Client: How does a small protein grip a site that mixes charged groups with exposed greasy side chains, mostly on loops? My target is a peptidase M15B domain-containing protein from Actinomycetes.

Target: MPSWLSTCRTTAQESTTPNGQIPDASLCELPDGFHLRGDAAAAWARLSAAYKSRFEDQPCLTDGYRDLASQQRLYAVKPGLAAQPGTSNHGWGVAVDLCGGVETFGTDQYVWMLENAERFGWESPAWARSGGSRPEPWHWEYIEGTR

Starting minibinder: MDEKLKKAIEAILEEYVEDSEEFFMVRRFLNPEYLAWLLKELGYIDPEEDTPELVAAIREILKNNKEEIEKYFR

Co-folded model of the target and the binder:
Amino acid sequence: MPSWLSTCRTTAQESTTPNGQIPDASLCELPDGFHLRGDAAAAWARLSAAYKSRFEDQPCLTDGYRDLASQQRLYAVKPGLAAQPGTSNHGWGVAVDLCGGVETFGTDQYVWMLENAERFGWESPAWARSGGSRPEPWHWEYIEGTR
Amino acid sequence: MDEKLKKAIEAILEEYVEDSEEFFMVRRFLNPEYLAWLLKELGYIDPEEDTPELVAAIREILKNNKEEIEKYFR
Repeated sequence: MPSWLSTCRTTAQESTTPNGQIPDASLCELPDGFHLRGDAAAAWARLSAAYKSRFEDQPCLTDGYRDLASQQRLYAVKPGLAAQPGTSNHGWGVAVDLCGGVETFGTDQYVWMLENAERFGWESPAWARSGGSRPEPWHWEYIEGTR
Repeated sequence: MDEKLKKAIEAILEEYVEDSEEFFMVRRFLNPEYLAWLLKELGYIDPEEDTPELVAAIREILKNNKEEIEKYFR
């Protein structure tokens, strides 16, 4: 168990907080400063250990939890690139965007994630895969957080 | 080779990459499938265009113009 996880509440909790309005204090802070819901963070830690064993580095993140204000700003300045505010799973703290190779279809990193993430509770949703309706190889979601 | 398609790709790179401060996110624009989706979403390409053909054309443009395309990524 990584030390940063030991200070997090890692049990799943229902939230009455609207999408993108979860206080940072209610989320688990990762070593790189991104945030996830505590159960998603625990699952991510297990995936990260396996990824590091395979690739020598932990997964590279470019995003985690995204608050409503940040989503609104992105949507306003780059409307073709952003989900409508309040609709993204980043607003529940159960999605990550990755770098370091995963962000490109067909890399060793992407293929490993596609083959292994589900046993750690994470997935590339069907719409984000090659051939999907909005192909985003960098985007991964915690399965229990999207049900 | 489709010169109109190349210009559309460059328009996207000019709009979304050259001004970006988020270095890791800009590499998304090198994915042919993502570009195909985005070109249709932004109206540069007819949504009814055959996606596998569009993706293949984008891949060839990116491959054949690598140095020119990389100039957008500073």

Consultant: It has to cover nonpolar surface while giving any buried polar groups a partner. All structures and outcomes here are computed predictions, not measurements.

Client: What is the impact of Glu33Phe on the binder's binding strength?

Consultant: Predicted binding strength falls sharply, with no reliable bound arrangement. Glu33, in helix 3, rests against target Phe105, Ser130 and Pro135 and hydrogen-bonds to Ser130. Phenylalanine cannot make that bond and may be too bulky.

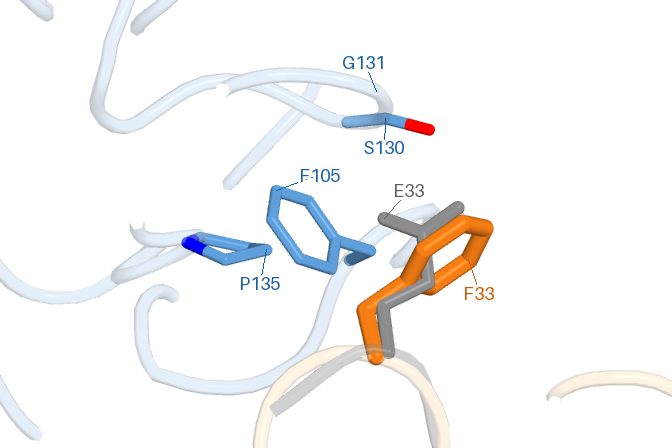
Glu33Phe overlaid on the earlier pose near Phe105, Ser130 and Pro135, with the old side chain gray, the new orange and target residues blue. Only one of the repeated predictions is pictured each time, with dashes for its possible hydrogen bonds; the description keeps to bonds found in a majority of the models.

Client: How does Arg27Met affect affinity?

Consultant: Predicted affinity drops steeply, and docking becomes uncertain. Arg27, in helix 2, forms a salt bridge with target Glu103, which uncharged methionine cannot replace.

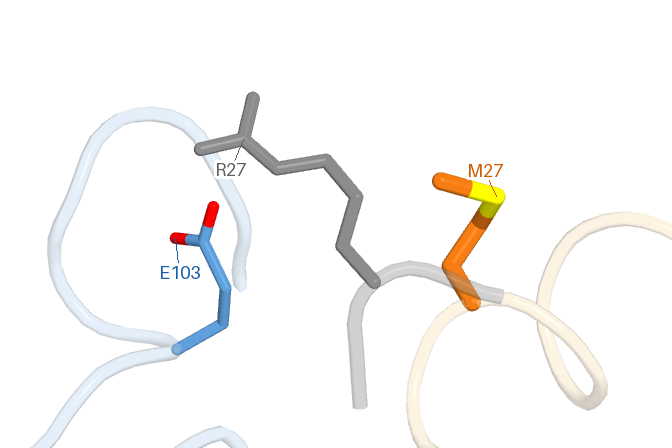
Arg27Met beside target Glu103.

Client: Is Arg28Asn positive, negative or null for affinity?

Consultant: Strongly negative, most likely; no convincing complex is predicted. Arg28 pairs with target Asp97 and lies against Trp138. Asparagine probably lacks both the charge and the reach.

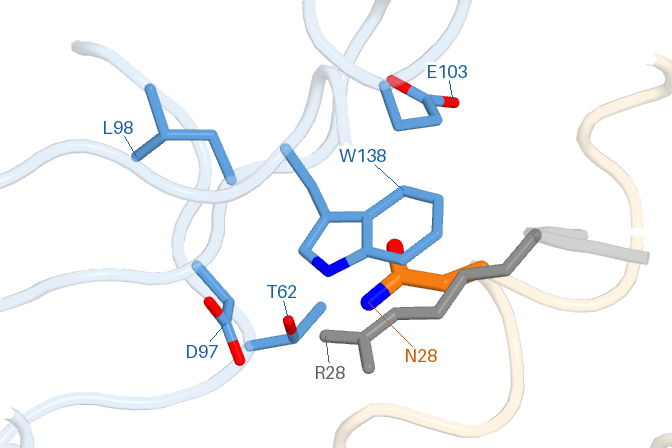
Arg28Asn near target Asp97 and Trp138.

Client: What's the verdict on Phe29Gln with Leu38Ile?

Consultant: Unfavourable, with much weaker predicted binding and no settled pose. Both original residues touch target Leu81. Added polarity or altered branching could spoil that nonpolar contact, but this mutant cannot separate them.

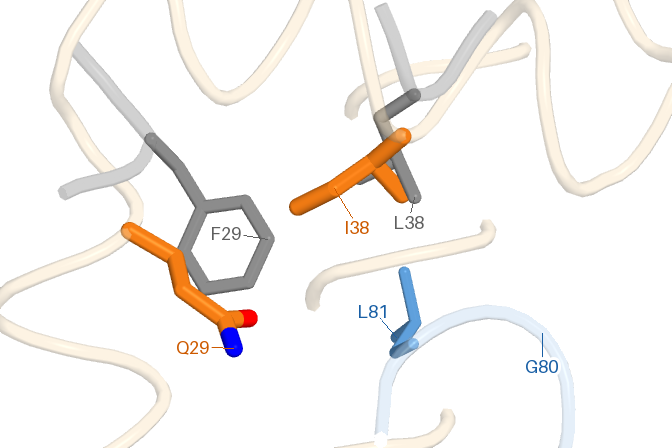
Phe29Gln and Leu38Ile near target Gly80 and Leu81.

Client: Does Tyr16Phe with Glu33Tyr improve binding, or is it a liability?

Consultant: It's a major predicted liability, leaving the binder's placement unclear. Tyr16, in helix 1, lies against target Lys78 and Leu81 and loses only its hydroxyl. A ring at 33 is suspect, given Glu33Phe, though either change could contribute.

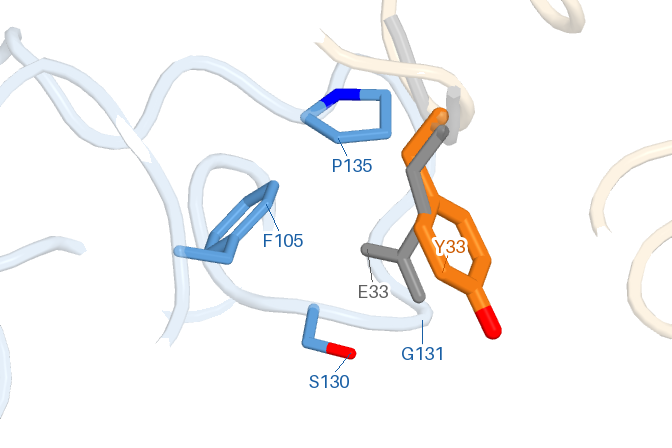
Glu33Tyr overlaid on the earlier pose near target Phe105, Ser130 and Pro135.

Client: What do Phe24Ser and Arg27Ile do to binding strength?

Consultant: Computed binding strength decreases greatly, without a dependable pose. The loop ring that covers target Thr62 goes, as does the charge that pairs with Glu103.

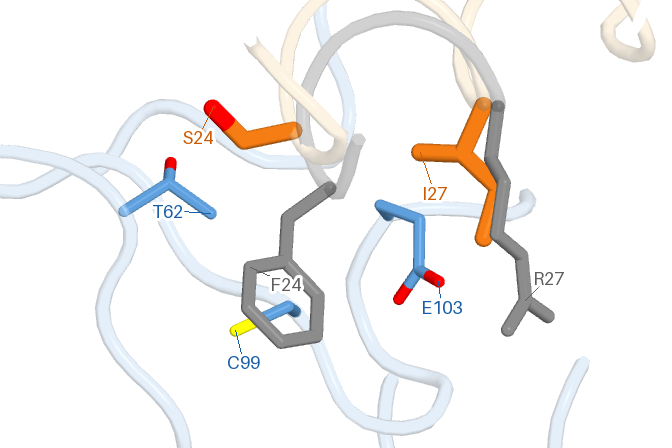
Phe24Ser and Arg27Ile overlaid on the earlier pose near target Thr62 and Glu103.

Client: Evaluate the effect of Leu38Ala on affinity.

Consultant: Predicted affinity increases, so this replaces the starting design as the running best. Alanine only grazes target Leu81, but binder Leu42 now reaches it, while Tyr16 leaves target Lys78. The smaller side chain may let helix 3 settle differently.

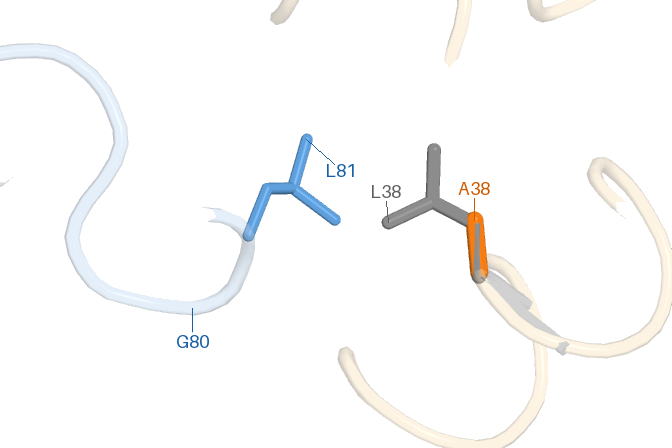
Leu38Ala near target Gly80 and Leu81.

Client: How would you rate Arg28Asp with Glu33Phe?

Consultant: Very negative in the prediction, with no credible docking. Aspartate puts like charge where Arg28 meets target Asp97. Phenylalanine forfeits Glu33's hydrogen bonds to target Ser130 and, in this design, the Gly131 backbone.

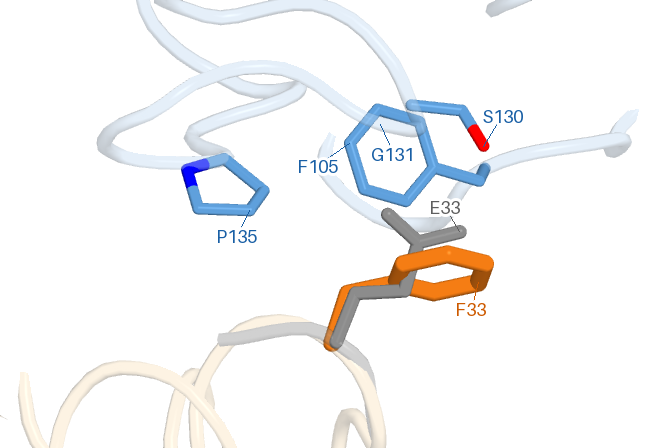
Glu33Phe overlaid on the earlier pose near target Phe105, Ser130, Gly131 and Pro135.

Client: Your verdict on Phe24Glu with Met25Trp?

Consultant: Unfavourable: predicted binding weakens. Where methionine skims target Leu74 and Lys78, tryptophan presses against both and Leu81, and binder Ser20 gains a hydrogen bond to that lysine. But position 24 loses target Thr62, so more contact at one spot need not mean a better interface.

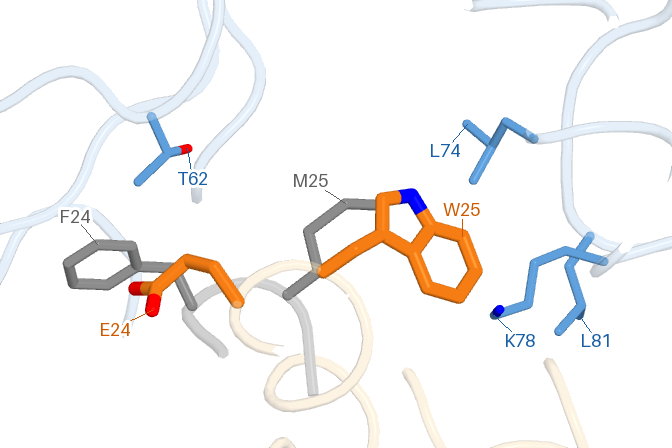
Phe24Glu and Met25Trp near target Thr62, Leu74, Lys78 and Leu81.

Client: Is Glu22Asp with Asn31Thr an improvement or a liability?

Consultant: A severe predicted liability, with no stable placement. Glu22 forms a salt bridge with target Lys78, and Asn31 hydrogen-bonds to the target's Glu103 backbone. Either replacement may fall short of its partner.

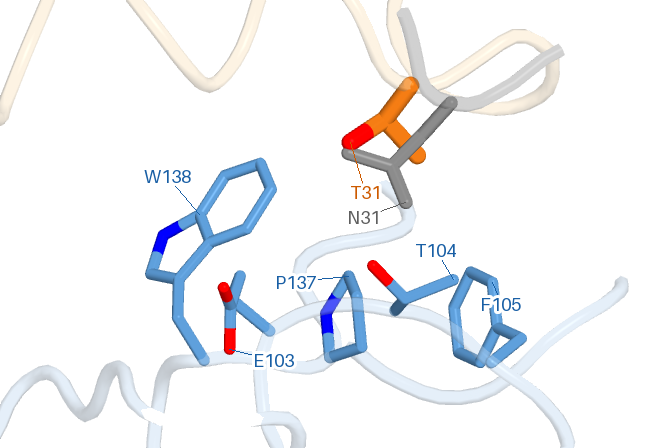
Asn31Thr near target Glu103, Thr104 and Phe105.

Client: Identify the impact of Ser20Ala with Met25Gln.

Consultant: Predicted binding strength increases, making this the running best. Position 20 has no lasting target contact before or after, while Gln25 takes over target Thr62 from Phe24. Binder Phe24 and Tyr16 now meet target Lys78, and Phe23 meets Leu74. The loop seems to rearrange, though neither change can be credited alone.

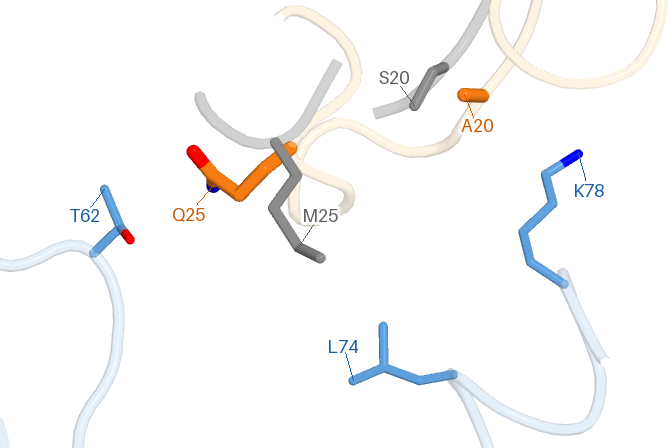
Ser20Ala and Met25Gln near target Thr62, Leu74 and Lys78.

Client: What effect do Glu21Leu and Glu33Asp have on affinity?

Consultant: Expected affinity decreases sharply, and the pose becomes unreliable. Glu21 has no persistent target contact here. Aspartate at 33 keeps the charge but may be too short for target Ser130 and Gly131, although it is not tested alone.

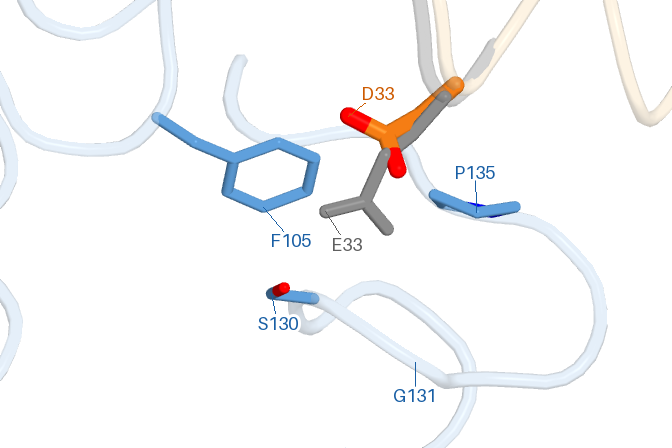
Glu33Asp overlaid on the earlier pose near target Ser130 and Gly131.

Client: Rate Ile45Val for affinity.

Consultant: Null, most likely, so the running best stays. Neither side chain at this loop position engages the target. Binder Arg28 gains a hydrogen bond to target Thr62, without evident predicted benefit.

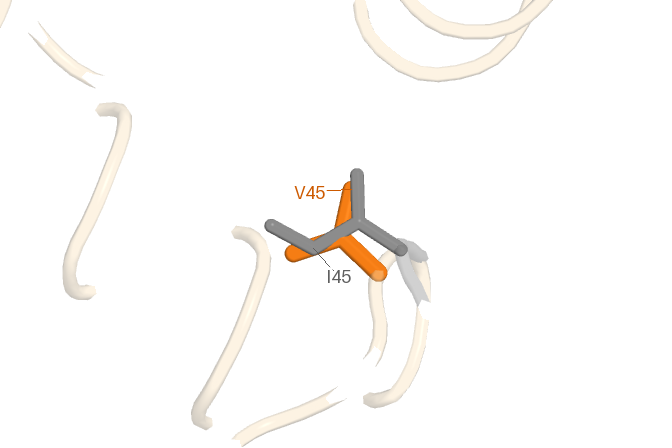
Ile45Val, with no target residue close enough to draw.

Client: What's the verdict on Asp19Pro with Phe29Leu?

Consultant: Favourable: predicted binding improves greatly, and this becomes the running best. Unlike the unengaged aspartate, Pro19 sits against target Val77, and its backbone hydrogen-bonds to Lys78. Binder Tyr16 gains hydrogen bonds with target Lys78 and Pro79 and rests on that proline, while Phe23 leaves target Leu74. Position 29 only brushes target Leu81 either way. Pro19 may stiffen the loop, but the changes share the credit.

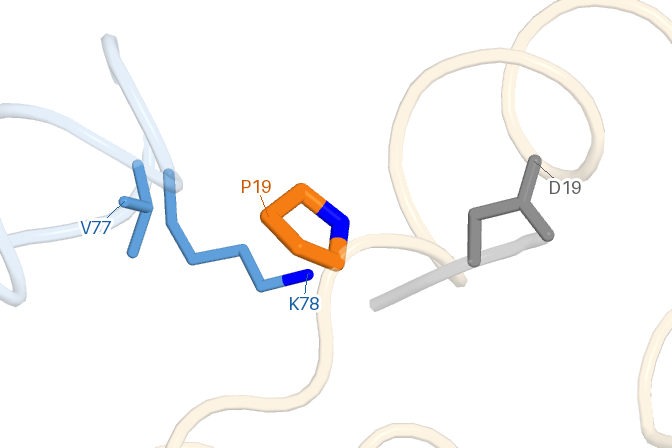
Asp19Pro near target Val77 and Lys78, with the old binder overlaid on the new pose.

Client: Does Phe24Leu help binding or hurt it?

Consultant: It's a large predicted liability. Phe24 lies against target Lys78 and Leu81, whereas leucine shifts to Val77 and bonds to Lys78 through its backbone. Binder Tyr16 and Val17 lose their backbone bonds to that lysine, suggesting the ring supports the neighbouring contacts.

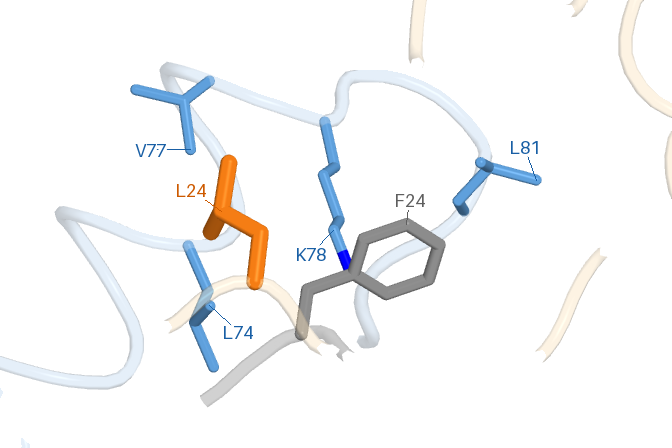
Phe24Leu near target Val77, Lys78 and Leu81.

Client: What is the impact of Glu14Lys with Leu29Phe?

Consultant: Modelled binding strength decreases greatly. Position 14 stays clear of the target. Phe29 touches target Leu81 more fully, but binder Tyr16 loses its hold on target Lys78 and its packing on Pro79, and binder Arg28 nears that like-charged lysine. The ring may crowd the interface, though the charge reversal could also matter.

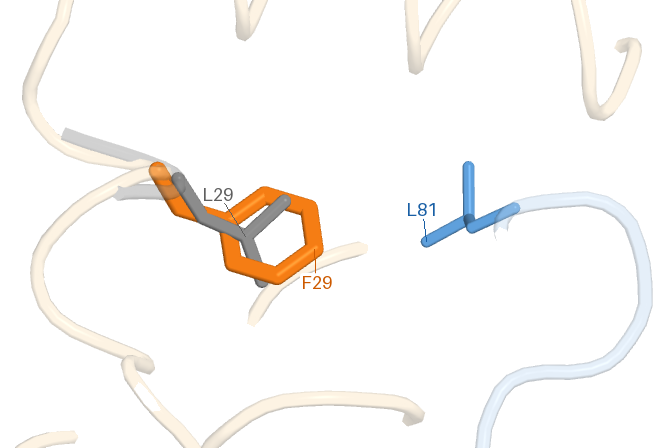
Leu29Phe beside target Leu81.

Client: Evaluate Tyr16Asp with Arg28Glu.

Consultant: Predicted affinity plunges, and no trustworthy complex emerges. Aspartate removes the ring spanning target Lys78, Pro79 and Leu81, while glutamate would probably repel target Asp97.

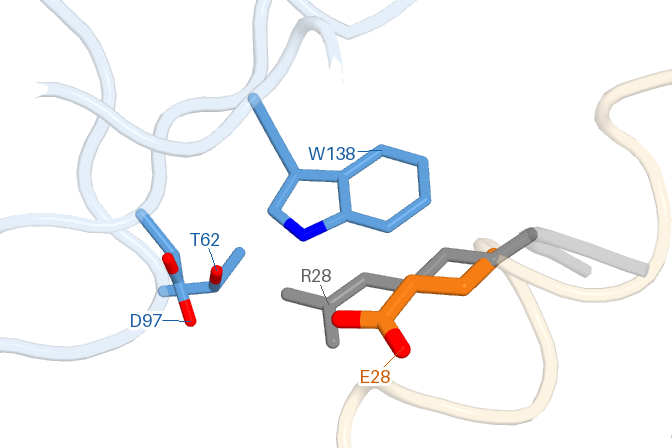
Arg28Glu near target Asp97 and Trp138.

Client: Positive, negative or null for Glu15Lys with Phe24Leu?

Consultant: Negative, according to the prediction. Position 15 stays off the target, and Leu24 keeps no firm contact. Binder Tyr16 and Val17 again lose their backbone bonds to target Lys78, and Pro19 leaves target Val77. The contacts don't explain why the loss is milder than with Phe24Leu alone.

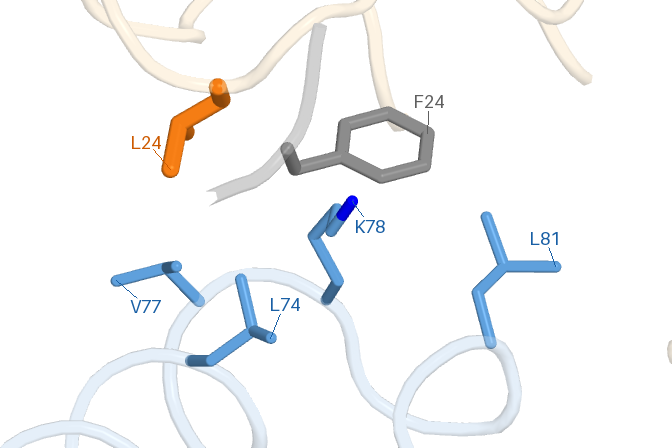
Phe24Leu near target Leu74, Val77, Lys78 and Leu81.

Client: Which design is best overall?

Consultant: The one carrying Leu38Ala, Ser20Ala, Met25Gln, Asp19Pro and Phe29Leu. Its predicted binding is far better than the start's, with a confidently modelled interface.

Final design: MDEKLKKAIEAILEEYVEPAEEFFQVRRLLNPEYLAWALKELGYIDPEEDTPELVAAIREILKNNKEEIEKYFR

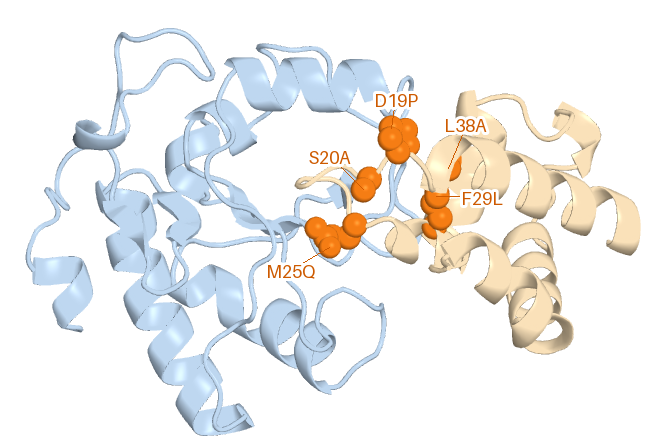
The final complex, with the target pale blue, the binder pale orange and changed side chains as orange spheres.

Client: So what does this target want from a binder?

Consultant: The predictions favor a long, positive Arg28 against target Asp97 and Trp138, and Glu33 hydrogen-bonding to target Ser130 and Gly131. Binder Tyr34 and Trp37 cover the neighbouring target loop with their rings.

Around target Val77 to Leu81, they favor aromatic Tyr16 and Phe24, nonpolar Pro19 and Leu42, and backbone hydrogen bonds to Lys78. A small residue suits binder position 38, while Gln25 and Leu29 are supported only alongside their partner changes. Binder Glu21 adds a salt bridge with target Arg73.

They disfavor short or acidic residues at 28, rings at 33 and replacing the ring at 24. Removing Arg27 is also risky, judging by the starting design, although it is not among the final contacts. Extra bulk against target Leu81 is no guarantee of better predicted binding.